# Design review: a minibinder for a halobacterial site-specific integrase

This site on a site-specific integrase from Halobacteria poses a mixed chemical problem. Aromatic and aliphatic side chains lie among acids, arginines and histidines, so a binder must cover nonpolar surface while leaving nearby charges paired or in water. Computation, rather than experiment, supplies every structure and binding outcome described here.

Target sequence: MVGRELEPITPEDAIDWYLEHRRDELRTATRRTHRSALNIFHDWTEEAGIADLNDLRGRGLVAFKTWRKSETDINTVSLNGTLAVIQRFLRFCETIDAVEEDLADRVPLPNVPPNEEVRTDVPEDDAVEAIRSFYHRFEYASRRHAQFELVAEVGIRLGALRAVDLDDLETEEAVIHLQHRPESSDAYGTPLKNGADGERIINIPPELVDLLQAYIDHHRHDVTDKFDRDPLFTTTNGRISTTTIRRDFYKLSRPCEYASECPHDREIADCDAAQNAEAANCPSSFSTHPLRKWAIMSQLDAGLPKELLSDRVDVSVPVLDKHYDQRTEERKSRRRREALEASMSQYAMTDGGQPVDEDDG

Starting binder, 87 residues: SKEEEILEKLKEILDEFLKKFGLSEEDRKEVLEDFEYLFRRAEKFGKENIDLGLLYYNIKGEKVFINIKVKRKGDEIILTIKLKRHR

This is the structural model for those sequences.
């Protein structure tokens, strides 16, 4: 005898129903990913003899995780992605009474450190702090370090980072002048995304001035570009390219680089992504854009007024509100939920009427 | 082990150099700990030759930058130490 009234359904039929239910909510590529993960789950249900989802329990989910790890050499990120899709699928199955209530909560998601959640658009605070600490201690003022700190402190775009000349850095004033210099309009100029409208003066802290000066004194290659300008960031060949900047960021953002550990269960000595040329193959690595997003969000969270930040990072206030102020929106949503829950409790306690007045006077 | 013996001998040489350059016992200990960490890090990457980048120390109000390289060449081990001070 069971105190639950579940509706029988095969895994295949439930999966088809789920994917149709989510058709308008998911992009085509995402639907394909979900179908792939759920097909793997379906294959397991056949091996496990589960013909009716009513028979699926939490121990079965543990068995699926174990089976998936043993059947392939799946890494933790891919396994977590598969299990997350299954969790979403099972929440749908709860709503159609195909599985017991709260079964989705029992999906045994790996205990993944924050740095293995690299599928987000923004690196974690802990990762940024670890990168900063490593480079400050062991590779002080290297080209990677200087580029990292400039983006992390300000949040400038890749093209603006490439565009800075030595003459644009005023060390006594602690400012950088971002200027639009497209030159002869070929690939060798240094345009800003918004052209002349993107030109601005950026205040930087004294510690960043010291860092940039140390980079200039100890690491910078003393070369000019094709227009006889003196770039801040150089290679032996001249002004640094955007491709080289991206590579620098992929290199510096690998956990093996800054923490001597791998969250992906790889041996560092055998990992192709531990080679500098292959750094982008590391699931945790990122280019400039995620760090720029982190820097913008960090300054918003610290209370910098949106109008000032808008000018500093050359992003409109509406775009800041929609795409960058996620921490504030999450905080606002939590506060609204708390207020709603308080109101609902108060209403229920008033016996369907006005709140009880303690003064009863 | 042979690697542990090599590491300890390199630390002794580095310590003697830093002492002759005038670093206090506490400052030398810090540099040696950093050297050991990076030496063992290089082992994790499967590298025989080590370039430790530019180490930065703020010692008694002076900026001190140290570069250490370890190169293995047959039966020889070459330790290169460069040290700069800025006032």
């Amino acid at each position: 005898m069971v105190g639950r009234e579940l509706e029988p359904i095969t895994p295949e039929d439930a999966i088809d129903w789920y994917l149709e239910h989510r058709r308008d909510e998911l992009r085509t590529a995402t639907r394909r990913t979900h179908r792939s993960a759920l097909n793997i789950f379906h294959d397991w249900t056949e091996e496990a003899g589960i013909a009716d989802l009513n028979d699926l329990r939490g121990r079965g989910l543990v068995a699926f995780k174990t089976w998936r790890k043993s059947e392939t050499d799946i890494n933790t990120v891919s396994l977590n992605g598969t299990l997350a899709v299954i969790q979403r699928f099972l929440r749908f199955c709860e709503t159609i009474d195909a599985v017991e209530e709260d079964l989705a909560d029992r999906v045994p998601l790996p205990n993944v450190p924050p740095n293995e959640e690299v599928r987000t658009d923004v690196p974690e605070d802990d990762a940024v702090e670890a990168i900063r600490s490593f480079y400050h201690r062991f590779e002080y003022a290297s080209r990677r370090h200087a580029q990292f700190e400039l983006v992390a402190e300000v949040g400038i775009r890749l093209g603006a980072l490439r565009a800075v000349d030595l003459d644009d850095l005023e060390t006594e004033e602690a400012v950088i002048h971002l200027q639009h210099r497209p030159e002869s309009s070929d690939a060798y100029g240094t345009p800003l995304k918004n052209g002349a409208d993107g030109e601005r003066i950026i205040n930087i802290p004294p510690e960043l001035v010291d860092l940039l000066q140390a980079y200039i004194d100890h690491h910078r290659h003393d070369v000019t570009d094709k227009f006889d300008r003196d770039p801040l960031f150089t290679t032996t060949n001249g002004r640094i390219s955007t491709t080289t900047i991206r590579r620098d960021f992929y290199k510096l953002s690998r956990p093996c680089e800054y923490a001597s550990e791998c969250p992906h269960d790889r041996e560092i000595a055998d990992c192709d992504a531990a080679q500098n040329a292959e750094a982008a193959n590391c699931p945790s690595s990122f280019s400039t854009h995620p760090l720029r997003k982190w820097a913008i969000m960090s300054q918003l969270d610290a209370g910098l007024p949106k109008e000032l930040l808008s000018d500093r990072v050359d992003v409109s206030v509406p775009v800041l509100d929609k795409h960058y102020d996620q921490r504030t929106e999450e905080r606002k949503s939590r506060r609204r939920r708390e207020a709603l829950e308080a109101s609902m409790s108060q209403y229920a306690m008033t016996d369907g009427g006005q709140p009880v007045d303690e003064d009863d006077g | 082990s042979k690697e542990e013996e090599i590491l300890e001998k390199l630390k002794e040489i580095l310590d003697e150099f830093l002492k002759k350059f005038g670093l206090s016992e506490e400052d030398r200990k810090e540099v040696l700990e950093d050297f050991e960490y990076l030496f063992r890090r290089a082992e994790k990457f499967g590298k025989e030759n080590i370039d430790l980048g530019l180490l930065y120390y703020n010692i008694k109000g002076e900026k001190v930058f140290i570069n250490i390289k370890v190169k293995r060449k047959g039966d020889e081990i070459i330790l290169t130490i460069k040290l700069k001070r800025h006032r």

At the start, the binder's second helix lies across target Arg137, Phe138 and Glu257, while its first two strands meet target Tyr140. Each step applies binder replacements to the baseline, the best design up to that point. Target residues are always labelled as such.

## 1. Leu38 to Ile, Lys44 to Leu, Asn67 to Trp

Predicted affinity rises, and all three replacements enter the baseline. In helix 2, Ile38 rests against target Phe138 as leucine did. Lys44 had hydrogen bonds with the backbone of target Ser260 and Ala269, whereas Leu44 only grazes those residues and target Ile268. On strand 2, Trp67 just reaches target His218 and His219, where asparagine had no lasting contact. Extra nonpolar cover may outweigh the lost bonds, but the new contacts are too faint to explain the gain fully.

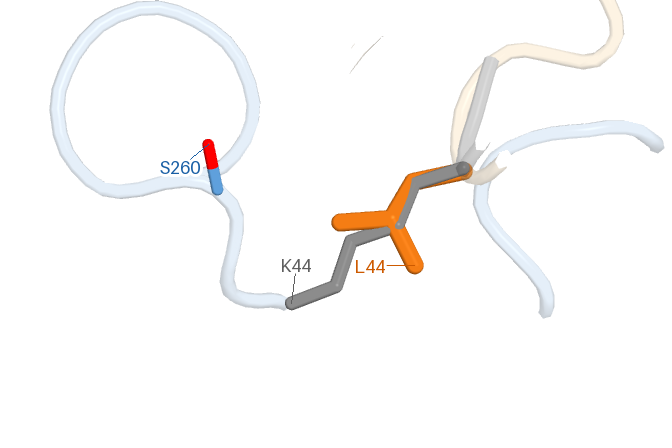
Lys44 to Leu beside target Ser260, with the old side chain gray, the new one orange and the target blue. Each close-up shows one of several predicted models, with close polar atoms joined by dashes; some don't hold up in repeat predictions, and the text doesn't count them.

## 2. Tyr37 to Glu, Leu54 to Phe, Phe65 to His

This combination is predicted to be severely damaging, and the baseline stands. In the baseline, Tyr37 of helix 2 meets target Phe138 and hydrogen-bonds to target Ser260, while strand residues Leu54 and Phe65 both engage target Tyr140 and His218. The variant cannot be placed reliably, so its contacts are unknown. Exchanging two packed aromatic side chains for more polar ones is a plausible cost.

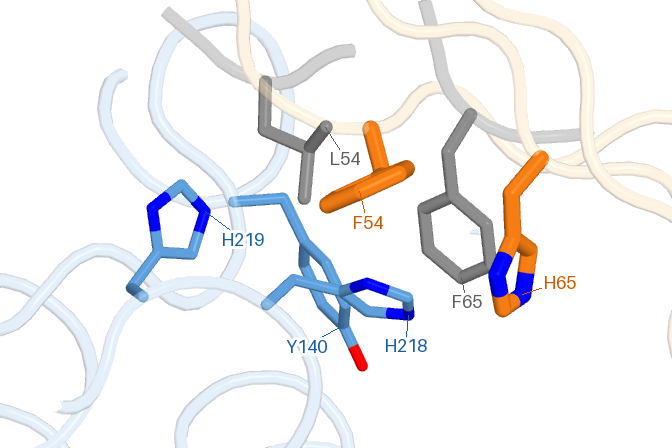
Leu54 to Phe and Phe65 to His, with target Tyr140, His218 and His219.

## 3. Phe21 to His, Arg41 to His, Phe45 to Met, Lys47 to Arg

The modelled interaction gets stronger, making this the new baseline. Lys47, in the loop after helix 2, had no steady partner. Arg47 forms a salt bridge with target Glu257 and a hydrogen bond with target Asn276, despite the like charge of target Arg254 nearby. Arginine's broad guanidinium group is well suited to serving two partners.

In helix 2, His41 gives up arginine's salt bridge to target Glu257 and its contact with target Phe134. It keeps the bond to the glutamate's backbone and adds one to target Ser260. Met45 retains contact with target Cys256 and Ala274 but not target Ile268, and position 21, in helix 1, stays outside the interface. Elsewhere, Ile38 gains target Phe134, Trp67 hydrogen-bonds to target His219, and Phe65 loses target His218. The rearranged polar network may drive the gain, though no replacement is tested alone.

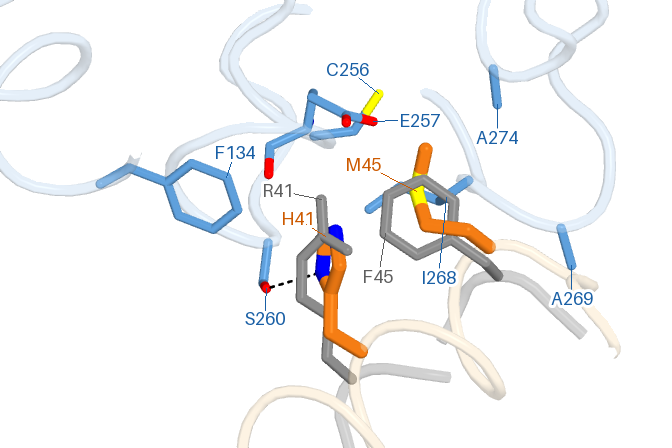
Phe45 to Met and Arg41 to His among target residues including Phe134, Cys256, Glu257, Ser260 and Ala274.

## 4. Arg40 to Lys, Arg47 to Leu, Leu55 to Gln

Predicted affinity falls sharply, so none of these is kept. No dependable binding geometry emerges. Leucine cannot reproduce the bonds from Arg47 to target Glu257 and Asn276, and glutamine puts a polar amide where Leu55, on strand 1, lay against target Tyr140. Either seems a likelier cause than the conservative change at helix position 40, which had no stable contact.

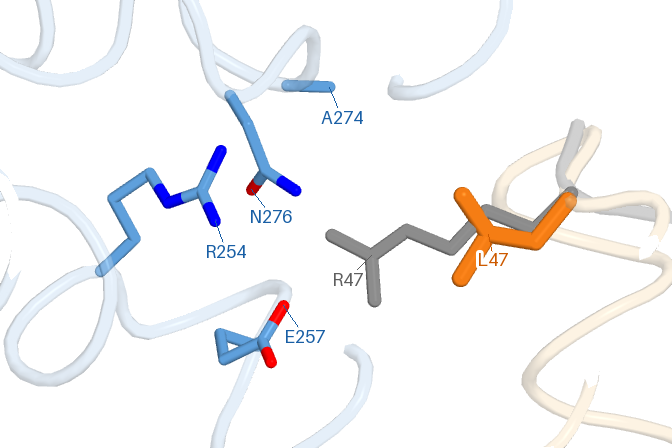
Arg47 to Leu overlaid on the baseline pose, with target Arg254, Glu257, Ala274 and Asn276.

## 5. Tyr37 to Lys, Leu52 to Ile, Lys63 to Met

The modelled interaction gets much weaker, leaving the baseline unchanged. Lys37 holds neither of tyrosine's contacts with target Phe138 and Ser260. On strand 2, neutral Met63 loses the salt bridge to target Asp210. On strand 1, Leu52 sat against target Phe138, but Ile52 only brushes it and target Glu139, and neighbouring Gly53 loses its backbone hydrogen bond to that phenylalanine. Several attachments go at once, so their individual costs cannot be separated.

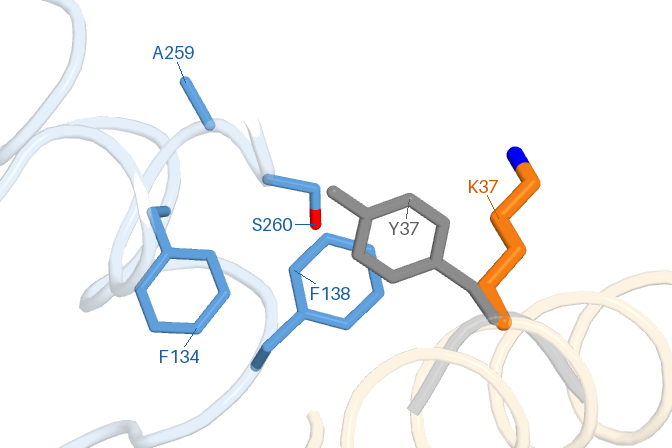
Tyr37 to Lys, with target Phe134, Phe138, Ala259 and Ser260.

## 6. Arg40 to Leu, Leu44 to Tyr, Arg47 to Leu

These replacements are predicted to be highly damaging and are dropped. Tyr44 adds target Cys256 to leucine's contacts with target Ser260 and Ile268, while position 40 remains unengaged. Leu47, however, loses the links to target Glu257 and Asn276. Tyr37 also loses its bond to target Ser260, and Met45 leaves target Ala274. The added packing apparently cannot repay these losses, and the bulky ring may itself disturb its neighbours.

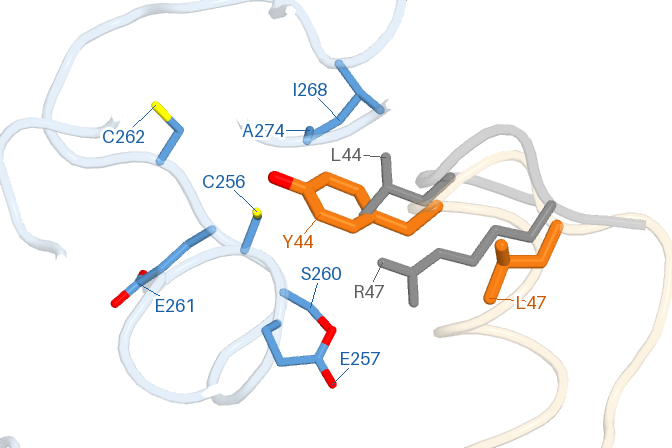
Leu44 to Tyr and Arg47 to Leu, with target residues including Cys256, Glu257, Ser260 and Ile268.

## 7. Arg40 to Met, Met45 to Glu, Leu55 to Ala

Here predicted affinity falls steeply, and the baseline holds. The variant's placement is uncertain, so only the old contacts offer clues. Glutamate brings a charge to where Met45 covered target Cys256 and Ala274, close to acidic target Glu257. Alanine probably lacks the reach of Leu55 toward target Tyr140. Arg40 had no regular contact to lose.

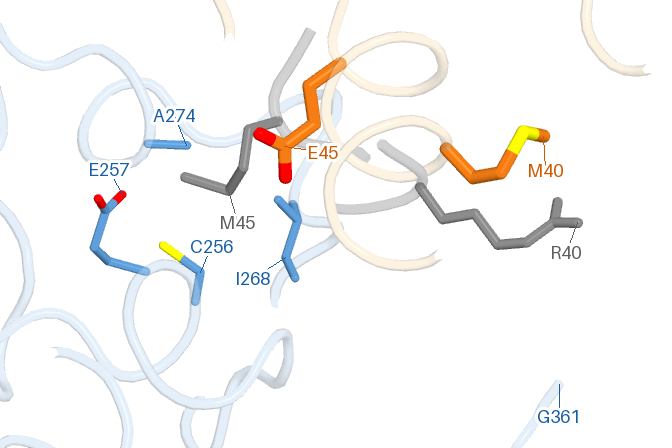
Met45 to Glu and Arg40 to Met superimposed on the baseline pose, with target residues including Cys256, Glu257, Ile268 and Ala274.

## 8. Leu44 to Ile, Arg47 to Phe, Leu55 to Ile

A far weaker modelled interaction results, and the variant is set aside. It has no trustworthy bound arrangement. Phenylalanine offers bulk without the charge or hydrogen-bond donors that Arg47 presented to target Glu257 and Asn276. Isoleucine branches closer to the backbone than leucine, which could also alter the fit of position 44 against target Ile268 and of position 55 against target Tyr140.

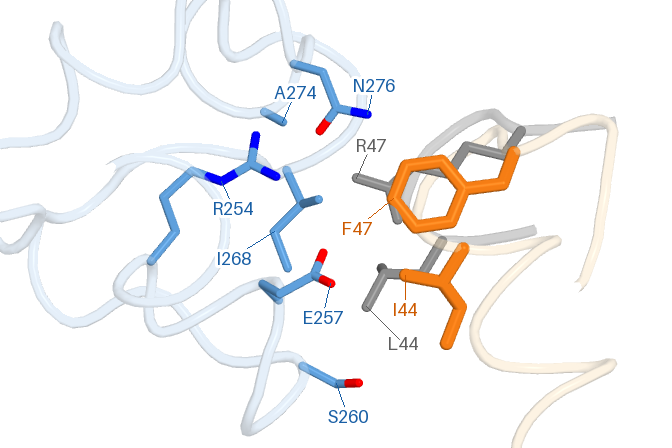
Arg47 to Phe and Leu44 to Ile, with target residues including Glu257, Ser260, Ile268 and Asn276.

## 9. Asp34 to Glu, Arg47 to Phe, Leu52 to Phe, Leu54 to Tyr

The set is predicted to be very damaging and is not carried forward. Its contacts cannot be assigned with confidence. Besides removing Arg47, it lengthens the helix 2 acid that paired with target Arg137. It also puts large rings on strand 1, where Leu52 packed against target Phe138 and Leu54 only skimmed the surface. Crowding there may compound the loss of the loop's polar bonds.

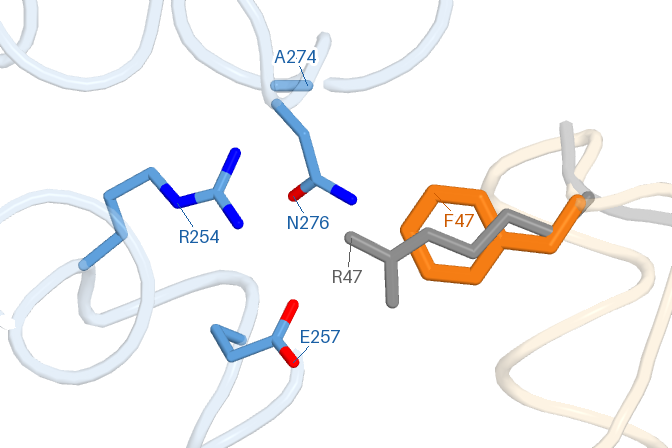
Arg47 to Phe laid onto the baseline pose, with target Arg254, Glu257, Ala274 and Asn276.

## 10. Ile38 to Leu, Met45 to Leu, Arg47 to Thr

Predicted affinity falls a long way, and the baseline is retained. Leu38 keeps target Phe138 but loses target Phe134, which His41 now contacts. Leu45 makes only glancing contacts where methionine lay on target Cys256 and Ala274. Thr47 finds no steady partner, suggesting that a short polar group cannot stand in for arginine's length and charge.

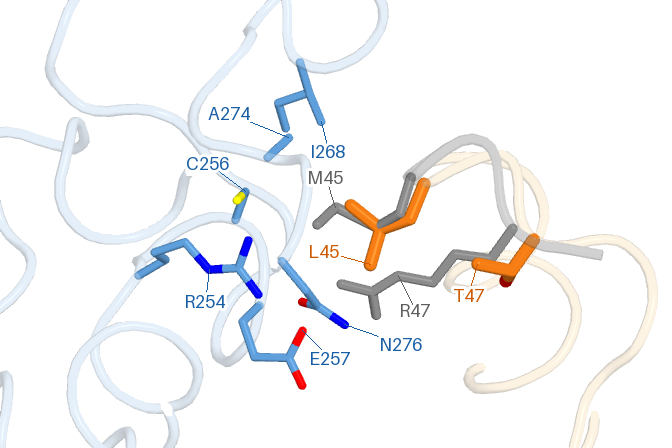
Met45 to Leu and Arg47 to Thr, with target residues including Cys256, Glu257, Ala274 and Asn276.

## 11. His41 to Asp, Leu44 to Tyr, Arg47 to Tyr

The modelled interaction weakens greatly, and nothing is adopted. Without a reliable pose, the explanation is tentative. His41 and Arg47 both bonded to target Glu257, and this variant introduces a negative charge near that acid while removing its positive partner. Tyr44 also adds bulk where leucine fitted against target Ser260 and Ile268.

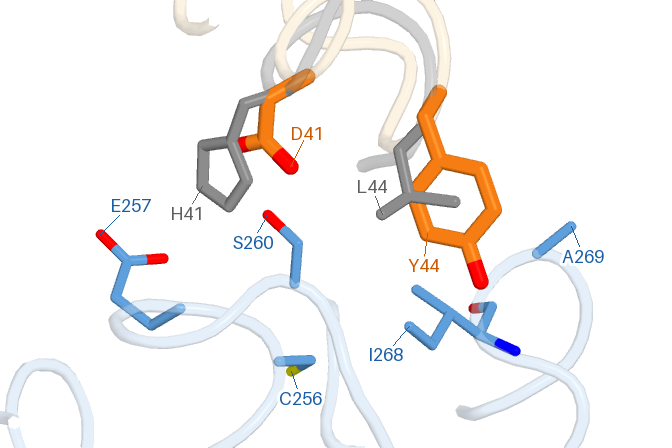
His41 to Asp and Leu44 to Tyr overlaid on the baseline pose, with target Cys256, Glu257, Ser260, Ile268 and Ala269.

## 12. Asp34 to Asn, Arg40 to Lys, Arg47 to Ser, Tyr56 to Asp

Together these are predicted to be strongly damaging, so the baseline stays. Asn34 still meets target Phe138, but a hydrogen bond replaces the salt bridge to target Arg137. Ser47 loses arginine's contacts, Asp56 on strand 1 loses a faint touch on target Arg137, and position 40 stays uninvolved. Lys63 also parts from target Asp210. Lost charge pairing probably outweighs the packing that Trp67 gains on target His219.

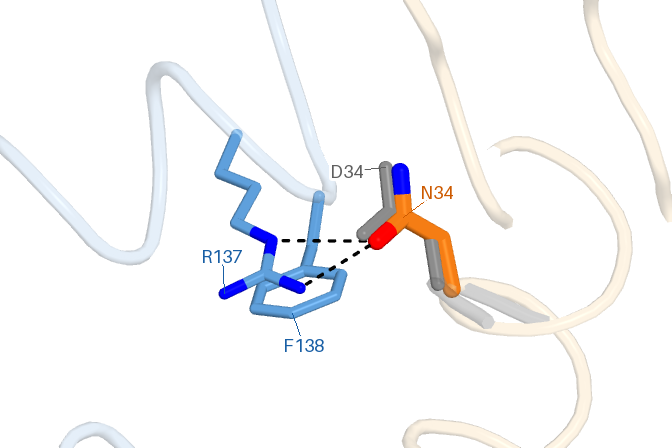
Asp34 to Asn, with target Arg137 and Phe138.

## 13. Glu30 to Lys, Asp51 to Asn, Tyr56 to Leu

This combination is predicted to be advantageous and joins the baseline. Lys30 in helix 2 and Leu56 both give up marginal contacts with target Arg137. On strand 1, Asp51 grazed target Glu139, and Asn51 lightly touches both it and target Phe138. Elsewhere, Phe65 regains target His218. Neutralizing an acid beside another acid may relieve repulsion, but such slight contacts do not settle the cause.

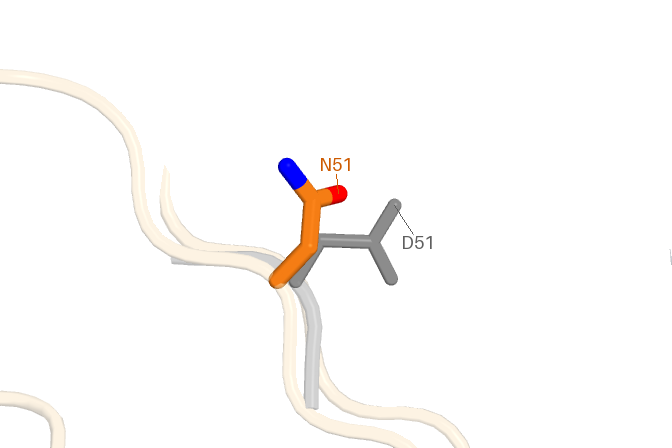
Asp51 to Asn, with no target residue near enough to be drawn.

## The resulting design and what the target wants

The best design combines steps 1, 3 and 13. Its predicted affinity is far higher than that of the start, and its interface is modelled with confidence.

Final sequence: SKEEEILEKLKEILDEFLKKHGLSEEDRKKVLEDFEYIFRHAELMGRENINLGLLLYNIKGEKVFIWIKVKRKGDEIILTIKLKRHR

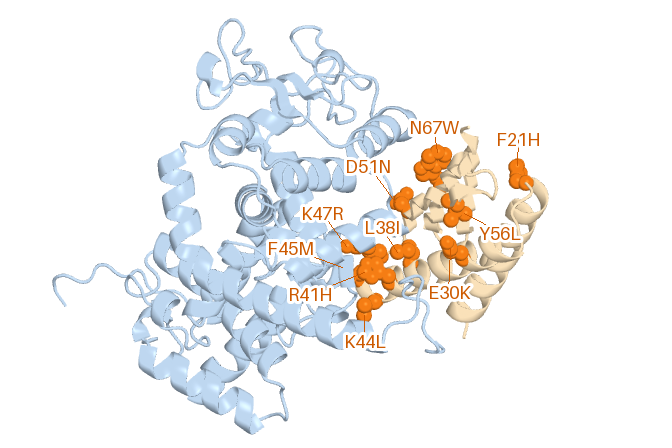
The final complex, with the target pale blue, the binder pale orange and side chains that differ from the start as orange spheres.

Because every step changes several residues, preferences at single positions are inferences. Around target Phe134, Phe138 and Tyr140, the predictions favor aromatic and aliphatic cover from Tyr37, Ile38, Leu52, Leu55 and Phe65, with backbone pairing through Gly53. Trp67 extends that cover to target His218 and His219. Near target Cys256, Ile268 and Ala274, they favor the medium-sized nonpolar side chains of Leu44 and Met45.

The predictions also favor partners for the target's charges: Asp34 for target Arg137, Lys63 for target Asp210, and Arg47, supported by hydrogen bonding from His41, for target Glu257. Every variant that removes Arg47 has much lower predicted affinity, although keeping it does not rescue losses elsewhere. On this evidence, avoid uncharged residues at 47, acids at 41 or 45, charged residues at 37, and small or polar residues at 55.